Mutating a nanobody against an unannotated Actinomycetota protein

The starting design was a nanobody modelled against the strands and adjoining loops of an unannotated protein from Actinomycetota, possibly a single domain of it. Every structure here was computed, and changes in binding reflect how a structure prediction model rated each variant's interface, not any measurement. Residues are numbered sequentially along each chain, without an antibody numbering scheme.

Target: MAMKIRQRGWSVVRVEGLSMIPTLAPDERALVHWGAEVGLGDVVVARRMDRPELLLVKRLVRSEGDGWWLEGDNPGASDDSRAFGAVETDAVIGKVVARWAGWKFVRL

Starting nanobody: QVQLQESGGGLVQPGGSLRLSCAASGSTSSIILTGWYRQPPGKQREWVATILSDGGLDYADSVKGRFAISRDNAKNTVYLQMNDLKPEDTAVYYCNAFYGDDNSWGQGTQVTVSS

Computed backbone of the complex, before any changes:
């Protein structure tokens, strides 16, 4: 995923991969709020410490210990917490707040 | 709470230029992004260009290098400079503001590119 990382602010990013189908399709544009407060059910952008070059877009499913359990909405195509466990809270760096619906942005 | 008004449309020959304006009023500080869209005759509305509140820009492939989006914050107005116009650019052009909860649309302004 080619994304510009910020402490705060907004970016329009292009979704890569199949892990969030049907919520977000590959090549779909999405609006990211960097540094936003996140909660259960949000679609988030995360970076794992052990693979810092890789940005993930996943759903925040639950808290687990001191971290967050993340899952793709398309389980057959998602490498997520089911494989690597919960991520630390500071691994979540943004919230995907909207998607491009072909003729306007709509909130997720 | 955001009202938009487009202007600047008209009839122009191929290769010509127009500048569209989208004046915003109301709760304009809440706008996250403003976009230009167009609806060609008999077709669905399609995205043209976007300007983010922090100044980021993006364009549809069909208009890159010919169109430029910009903003005058003092006038709460977003512009679309359209150069090297082609018959396929003929459409009603709409501006849209996204402010988190919903979208506001202008009324549209007709652009006709015809020989």
């Amino acid at each position: 995923m080619a994304m510009k990382i910020r402490q705060r602010g907004w970016s329009v990013v292009r979704v890569e991969g199949l892990s969030m189908i049907p919520t977000l399709a590959p090549d779909e544009r999405a609006l990211v709020h960097w540094g936003a407060e996140v909660g259960l059910g949000d679609v988030v952008v995360a970076r794992r410490m052990d693979r810092p070059e890789l940005l993930l877009v996943k759903r925040l499913v639950r808290s687990e210990g001191d971290g967050w359990w993340l899952e793709g909405d398309n389980p057959g195509a998602s490498d997520d917490s089911r494989a690597f466990g919960a991520v630390e809270t500071d691994a979540v760096i943004g919230k995907v707040v909207a998607r491009w619906a072909g003729w306007k942005f709509v909130r997720l | 709470q955001v009202q938009l008004q487009e202007s600047g449309g008209g009839l122009v020959q191929p290769g010509g230029s127009l500048r569209l304006s989208c004046a915003a009023s109301g709760s304009t500080s809440s706008i996250i992004l403003t976009g230009w869209y167009r609806q060609p005759p008999g077709k669905q509305r399609e995205w043209v260009a976007t300007i983010l509140s922090d100044g980021g820009l993006d364009y549809a492939d069909s208009v890159k290098g010919r169109f430029a989006i910009s903003r005058d914050n003092a006038k709460n107005t977003v512009y679309l400079q359209m150069n090297d116009l082609k018959p396929e650019d003929t459409a009603v052009y709409y501006c849209n503001a996204f402010y988190g909860d919903d979208n506001s649309w202008g009324q549209g302004t007709q652009v006709t590119v015809s020989s």

The binder's I32, L33, L52 and F98 lay against the target's W10, S11, L31, A98 and F105. Its framework residues Y37, W47 and W105 rested on the target's R29, W100 and W103, and its N103 met the target's K104 and the backbone of F105. Binder aspartates D54, D58 and D101 formed salt bridges with target arginines R6, R29 and R107, respectively. All mutations were in the binder and were made on the running best, initially this design.

Trial 1 combined L33K/L52F. L33, in CDR1, had touched the target's L31 and F105, and L52, in CDR2, its S11. Predicted affinity fell, and the model could not place the variant reliably. A charge beside hydrophobic residues or the bulkier ring could have been responsible.

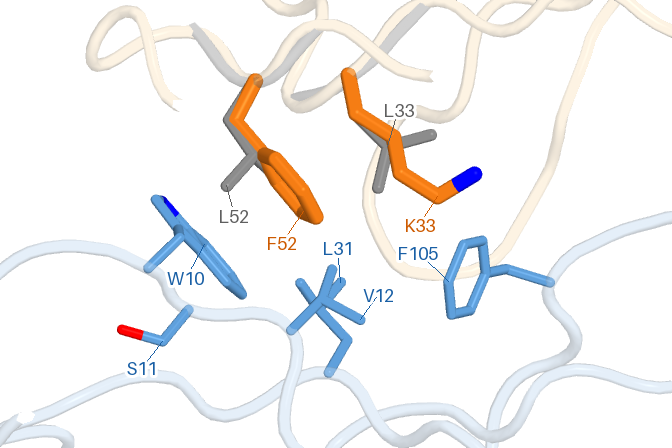
L33K/L52F overlaid on the earlier pose near target W10, S11, V12, L31 and F105, with old side chains gray, new ones orange and target residues blue. The close-ups each come from a single predicted structure, whose polar contacts are dashed; the text follows the consensus of the predictions, so the two can differ.

Trial 2, D58Q, removed the CDR2 charge paired with the target's R29. The score was essentially unchanged, and the mutation was not kept. Q58 lay against the target's V12 and hydrogen-bonded to its backbone, while binder I32 gained contact with target L31. These contacts may have offset the lost salt bridge.

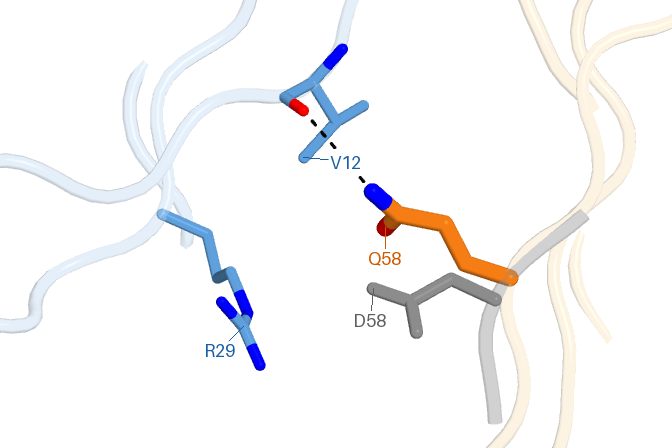
D58Q with the target's V12 and R29.

In trial 3, F98V/D101L altered CDR3, where F98 had rested on the target's L31, A98 and F105, and D101 had paired with its R107. The variant scored below the running best and had no dependable pose. Losing the ring, the salt bridge or both could explain this.

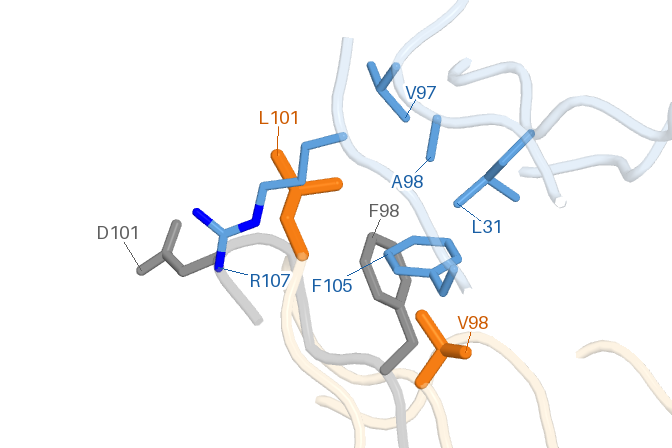
F98V/D101L near target L31, V97, A98, F105 and R107.

Trial 4 made F98L alone, at the same patch of target L31, A98 and F105. It was predicted to weaken binding, and its placement was uncertain. Leucine is also hydrophobic, so the patch probably needed the size or flat face of an aromatic ring.

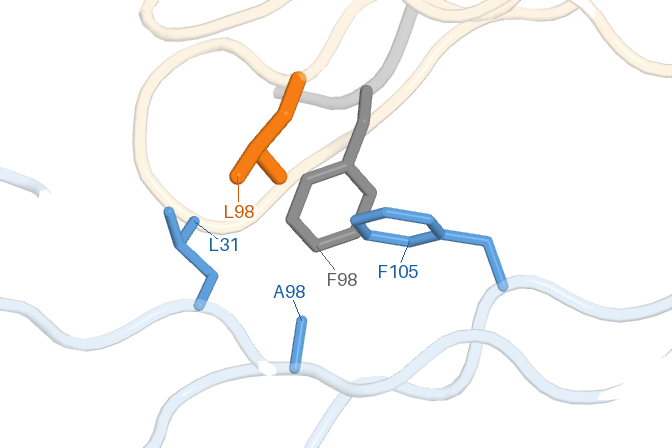
F98L with the target's L31, A98 and F105.

Trial 5 was S30G/F98L, pairing that swap with a change at a CDR1 serine that had no consistent contact with the target. The predicted effect was negative, again without a trustworthy pose. F98L had done this by itself, so little could be learned about the glycine except that it offered no rescue.

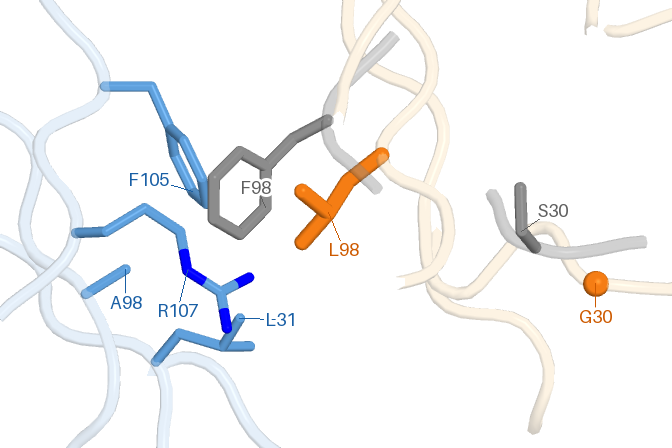
S30G/F98L near target L31, A98, F105 and R107.

Trial 6, L33F, enlarged the CDR1 side chain lying on the target's L31 and F105. The variant was inferior by the score, and the model found no convincing arrangement for it. No contacts were available to explain why, but added hydrophobic bulk was evidently not enough in this design.

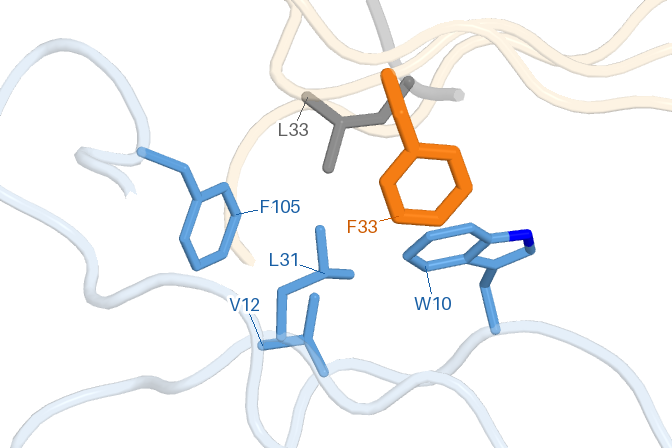
L33F among the target's W10, V12, L31 and F105.

Trial 7 made D54E/F98Y, lengthening the CDR2 acid paired with the target's R6 and adding a hydroxyl to the ring on its L31, A98 and F105. Predicted affinity held about level, and neither mutation was carried forward. Y98 kept the ring's contacts, while E54 traded the salt bridge for contact with target G9 and a hydrogen bond to the backbone of target W10. Both seemed tolerable, although opposing effects could have cancelled.

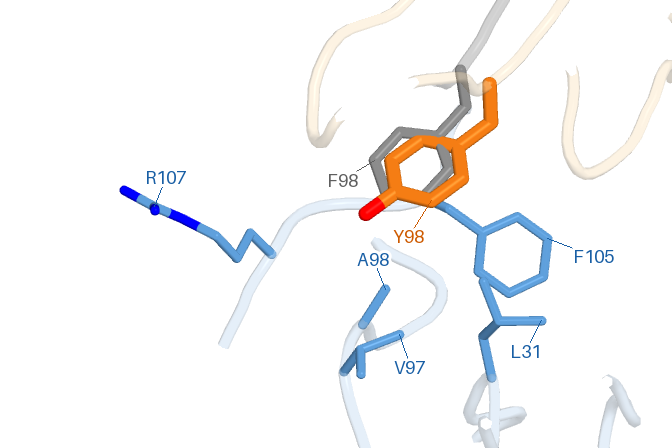
F98Y near target L31, V97, A98, F105 and R107.

In trial 8, L33D put a short acid in place of the leucine touching the target's L31 and F105. The variant scored below the running best, with no well-defined pose. Burying a carboxylate against nonpolar side chains is costly, which was the likely reason.

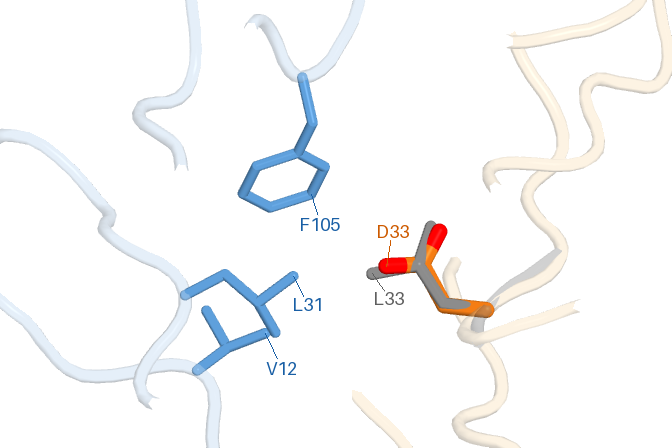
L33D overlaid on the earlier pose, with target V12, L31 and F105.

Trial 9 combined G56N/F98Y. G56, in CDR2, had made no lasting contact, while F98 sat on the target's L31, A98 and F105. Predicted affinity rose, and this variant became the running best. N56 hydrogen-bonded to the target's R6 and to the backbone of its W10, and Y98 preserved the aromatic packing. The new polar contacts were a plausible source of the gain, but neither mutation was tested alone.

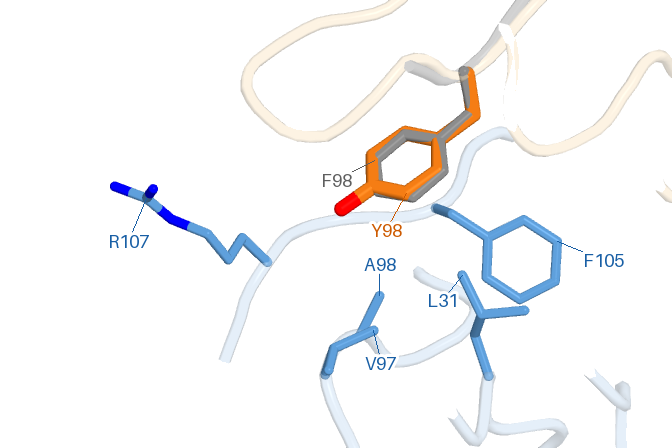
F98Y beside the target's L31, V97, A98, F105 and R107.

Trial 10, G100R, replaced a CDR3 glycine that only grazed the target's R107. The predicted effect was negative. Binder R100 found no stable partner, so the contacts did not explain the drop. Repulsion from the target's R107 and the loss of glycine's backbone freedom were both possibilities.

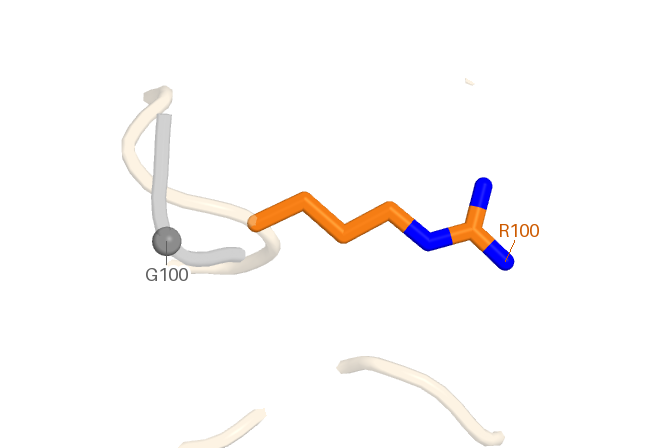
G100R, with no target residue close enough to be drawn.

Trial 11 made I32R in CDR1, where the isoleucine lay against the target's W10 and L31 in the running best. Predicted affinity fell sharply, and the binder could no longer be positioned with confidence. A long, charged side chain probably suited this hydrophobic spot poorly, especially on an arginine-rich target face.

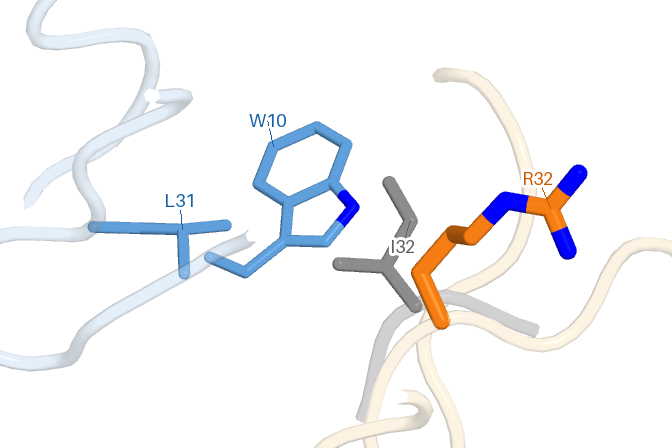
I32R overlaid on the earlier pose, with target W10 and L31.

Trial 12, L52V/Y98L, shrank two side chains. L52 had contacted the target's W10, S11 and V12, and Y98 its L31, A98 and F105. The variant scored far below the running best and lacked a reliable pose. Leucine at binder position 98 had already lowered the score alone, making the lost ring the likelier cause.

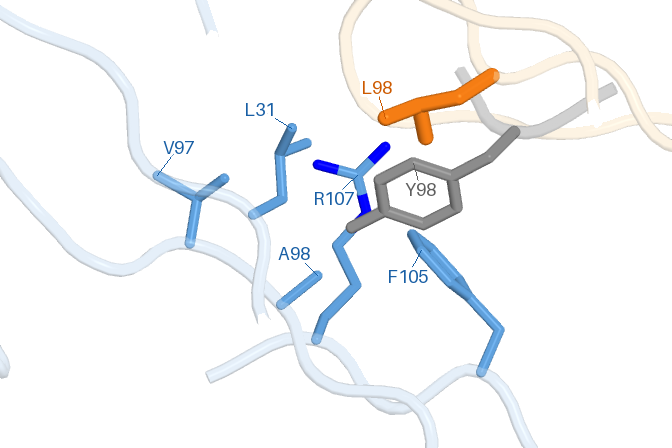
Y98L near target L31, V97, A98, F105 and R107.

In trial 13, L33F/Y98E changed both binder residues that shared the target's L31 and F105, with Y98 also touching its A98. The pair was predicted to weaken binding greatly, and no credible pose emerged. Either could have contributed, since L33F had scored poorly before and glutamate brought a charge to a nonpolar patch.

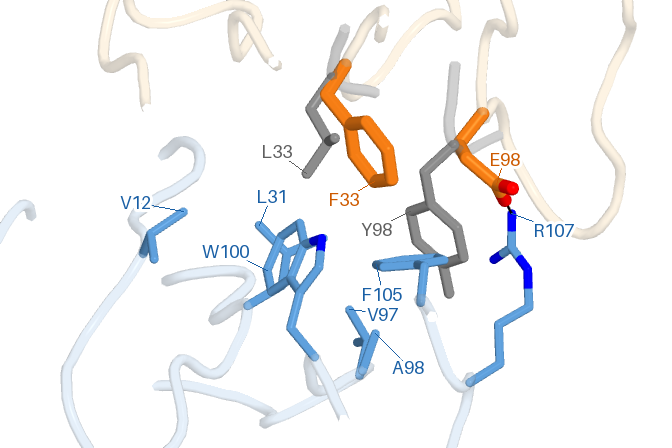
L33F/Y98E near target V12, L31, V97, A98, W100, F105 and R107.

Trial 14, D101P, replaced the CDR3 aspartate paired with the target's R107. The variant was inferior by the score. P101 still touched R107, but without a salt bridge. Binder L33, Y98 and N103 lost contact with target F105, A98 and K104, respectively, while binder L33 and Y37 made new contacts with target W100, and binder R45 with target W103. The missing charge, a stiffer loop or both may have shifted the binder unfavorably.

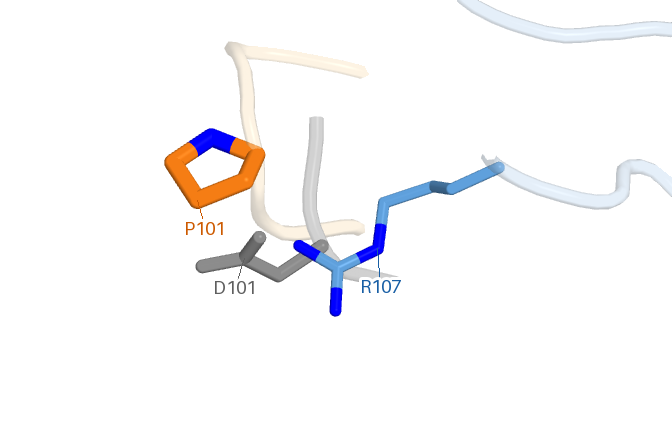
D101P with the target's R107.

Trial 15 made L52V/S53K in CDR2, where L52 covered the target's W10, S11 and V12, and S53 just brushed its W10. The predicted effect was neutral, and the running best stood. V52 retained only W10, K53 remained marginal, and binder N56 lost its hydrogen bond to target R6. Those lost contacts appeared dispensable here, which also pointed toward Y98L as the main problem in trial 12.

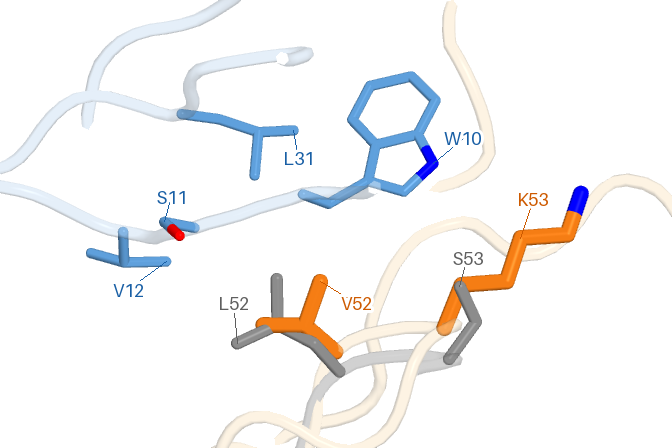
L52V/S53K with target W10, S11, V12 and L31.

Trial 16, L33Y, put a tyrosine in place of the CDR1 leucine on the target's L31 and F105. Predicted affinity rose sharply, and the variant became the running best. Y33 kept F105 and exchanged L31 for the target's V12, which binder L52 released. Binder Y37 and R45 gained packing on target W103, as did binder D54 on target G9, suggesting a better fit across the interface. The contacts did not explain why tyrosine differed so much from phenylalanine, since Y33 showed no hydrogen bond to the target. The hydroxyl may have mattered, but so may the background, as L33F had been tested alone only before G56N/F98Y.

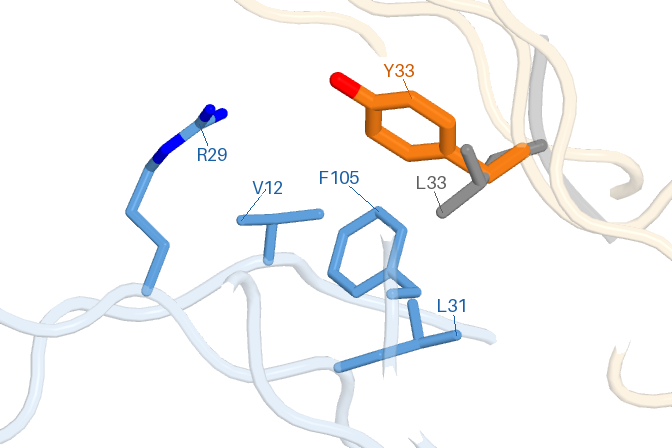
L33Y among the target's V12, R29, L31 and F105.

Trial 17 combined D54L/Y98F. D54 had formed a salt bridge with the target's R6, touched its G9 and W10, and hydrogen-bonded to the W10 backbone. Y98 had lain on the target's L31, A98 and F105. The variant scored far below the running best, and its pose was unresolved. Phenylalanine had occupied that patch in the starting design, so suspicion fell on losing the polar contacts of D54, though the two mutations were not separated.

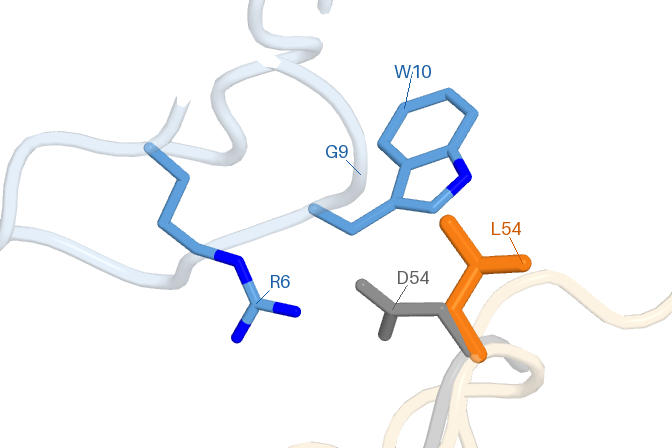
D54L overlaid on the earlier pose, with target R6, G9 and W10.

The best design overall was that of trial 16, carrying L33Y/G56N/F98Y. It scored far above the start, with a confidently predicted interface.

Final nanobody: QVQLQESGGGLVQPGGSLRLSCAASGSTSSIIYTGWYRQPPGKQREWVATILSDGNLDYADSVKGRFAISRDNAKNTVYLQMNDLKPEDTAVYYCNAYYGDDNSWGQGTQVTVSS

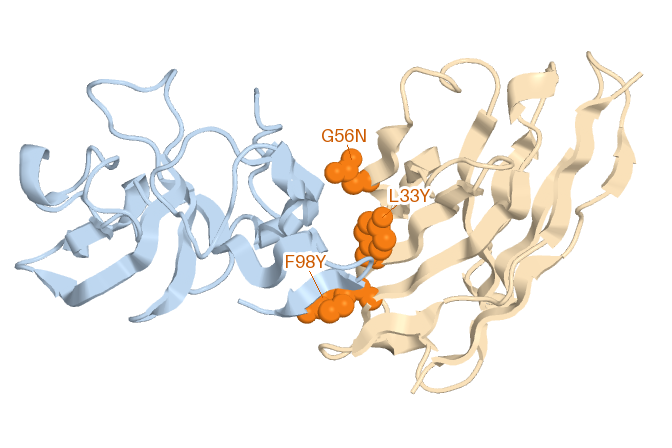
The final complex, with the target pale blue, the binder pale orange and side chains that differ from the start as orange spheres.

Against this target, the predictions favored a hydrophobic and aromatic center with polar contacts around it. Binder position 98 called for a ring, tyrosine or phenylalanine, on the target's L31, A98 and F105. Position 33 did best with tyrosine against the target's V12 and F105, and phenylalanine was no substitute where it was tried. Isoleucine at position 32 suited the target's W10 and L31. The framework's Y37, R45 and W105 covered the target's W100 and W103 between them, although these binder positions were never varied.

At the edges, the predictions favored an acid at binder position 54 and asparagine at 56, facing the target's R6 and W10 backbone, with the evidence for both coming from paired mutations. They also favored aspartate at 101 opposite the target's R107. Binder positions 52, 53 and 58 tolerated some change without gain. The scores argued against charges at binder positions 32, 33 and 98, aliphatic side chains at 98, arginine at 100, proline at 101 and, less certainly, leucine at 54.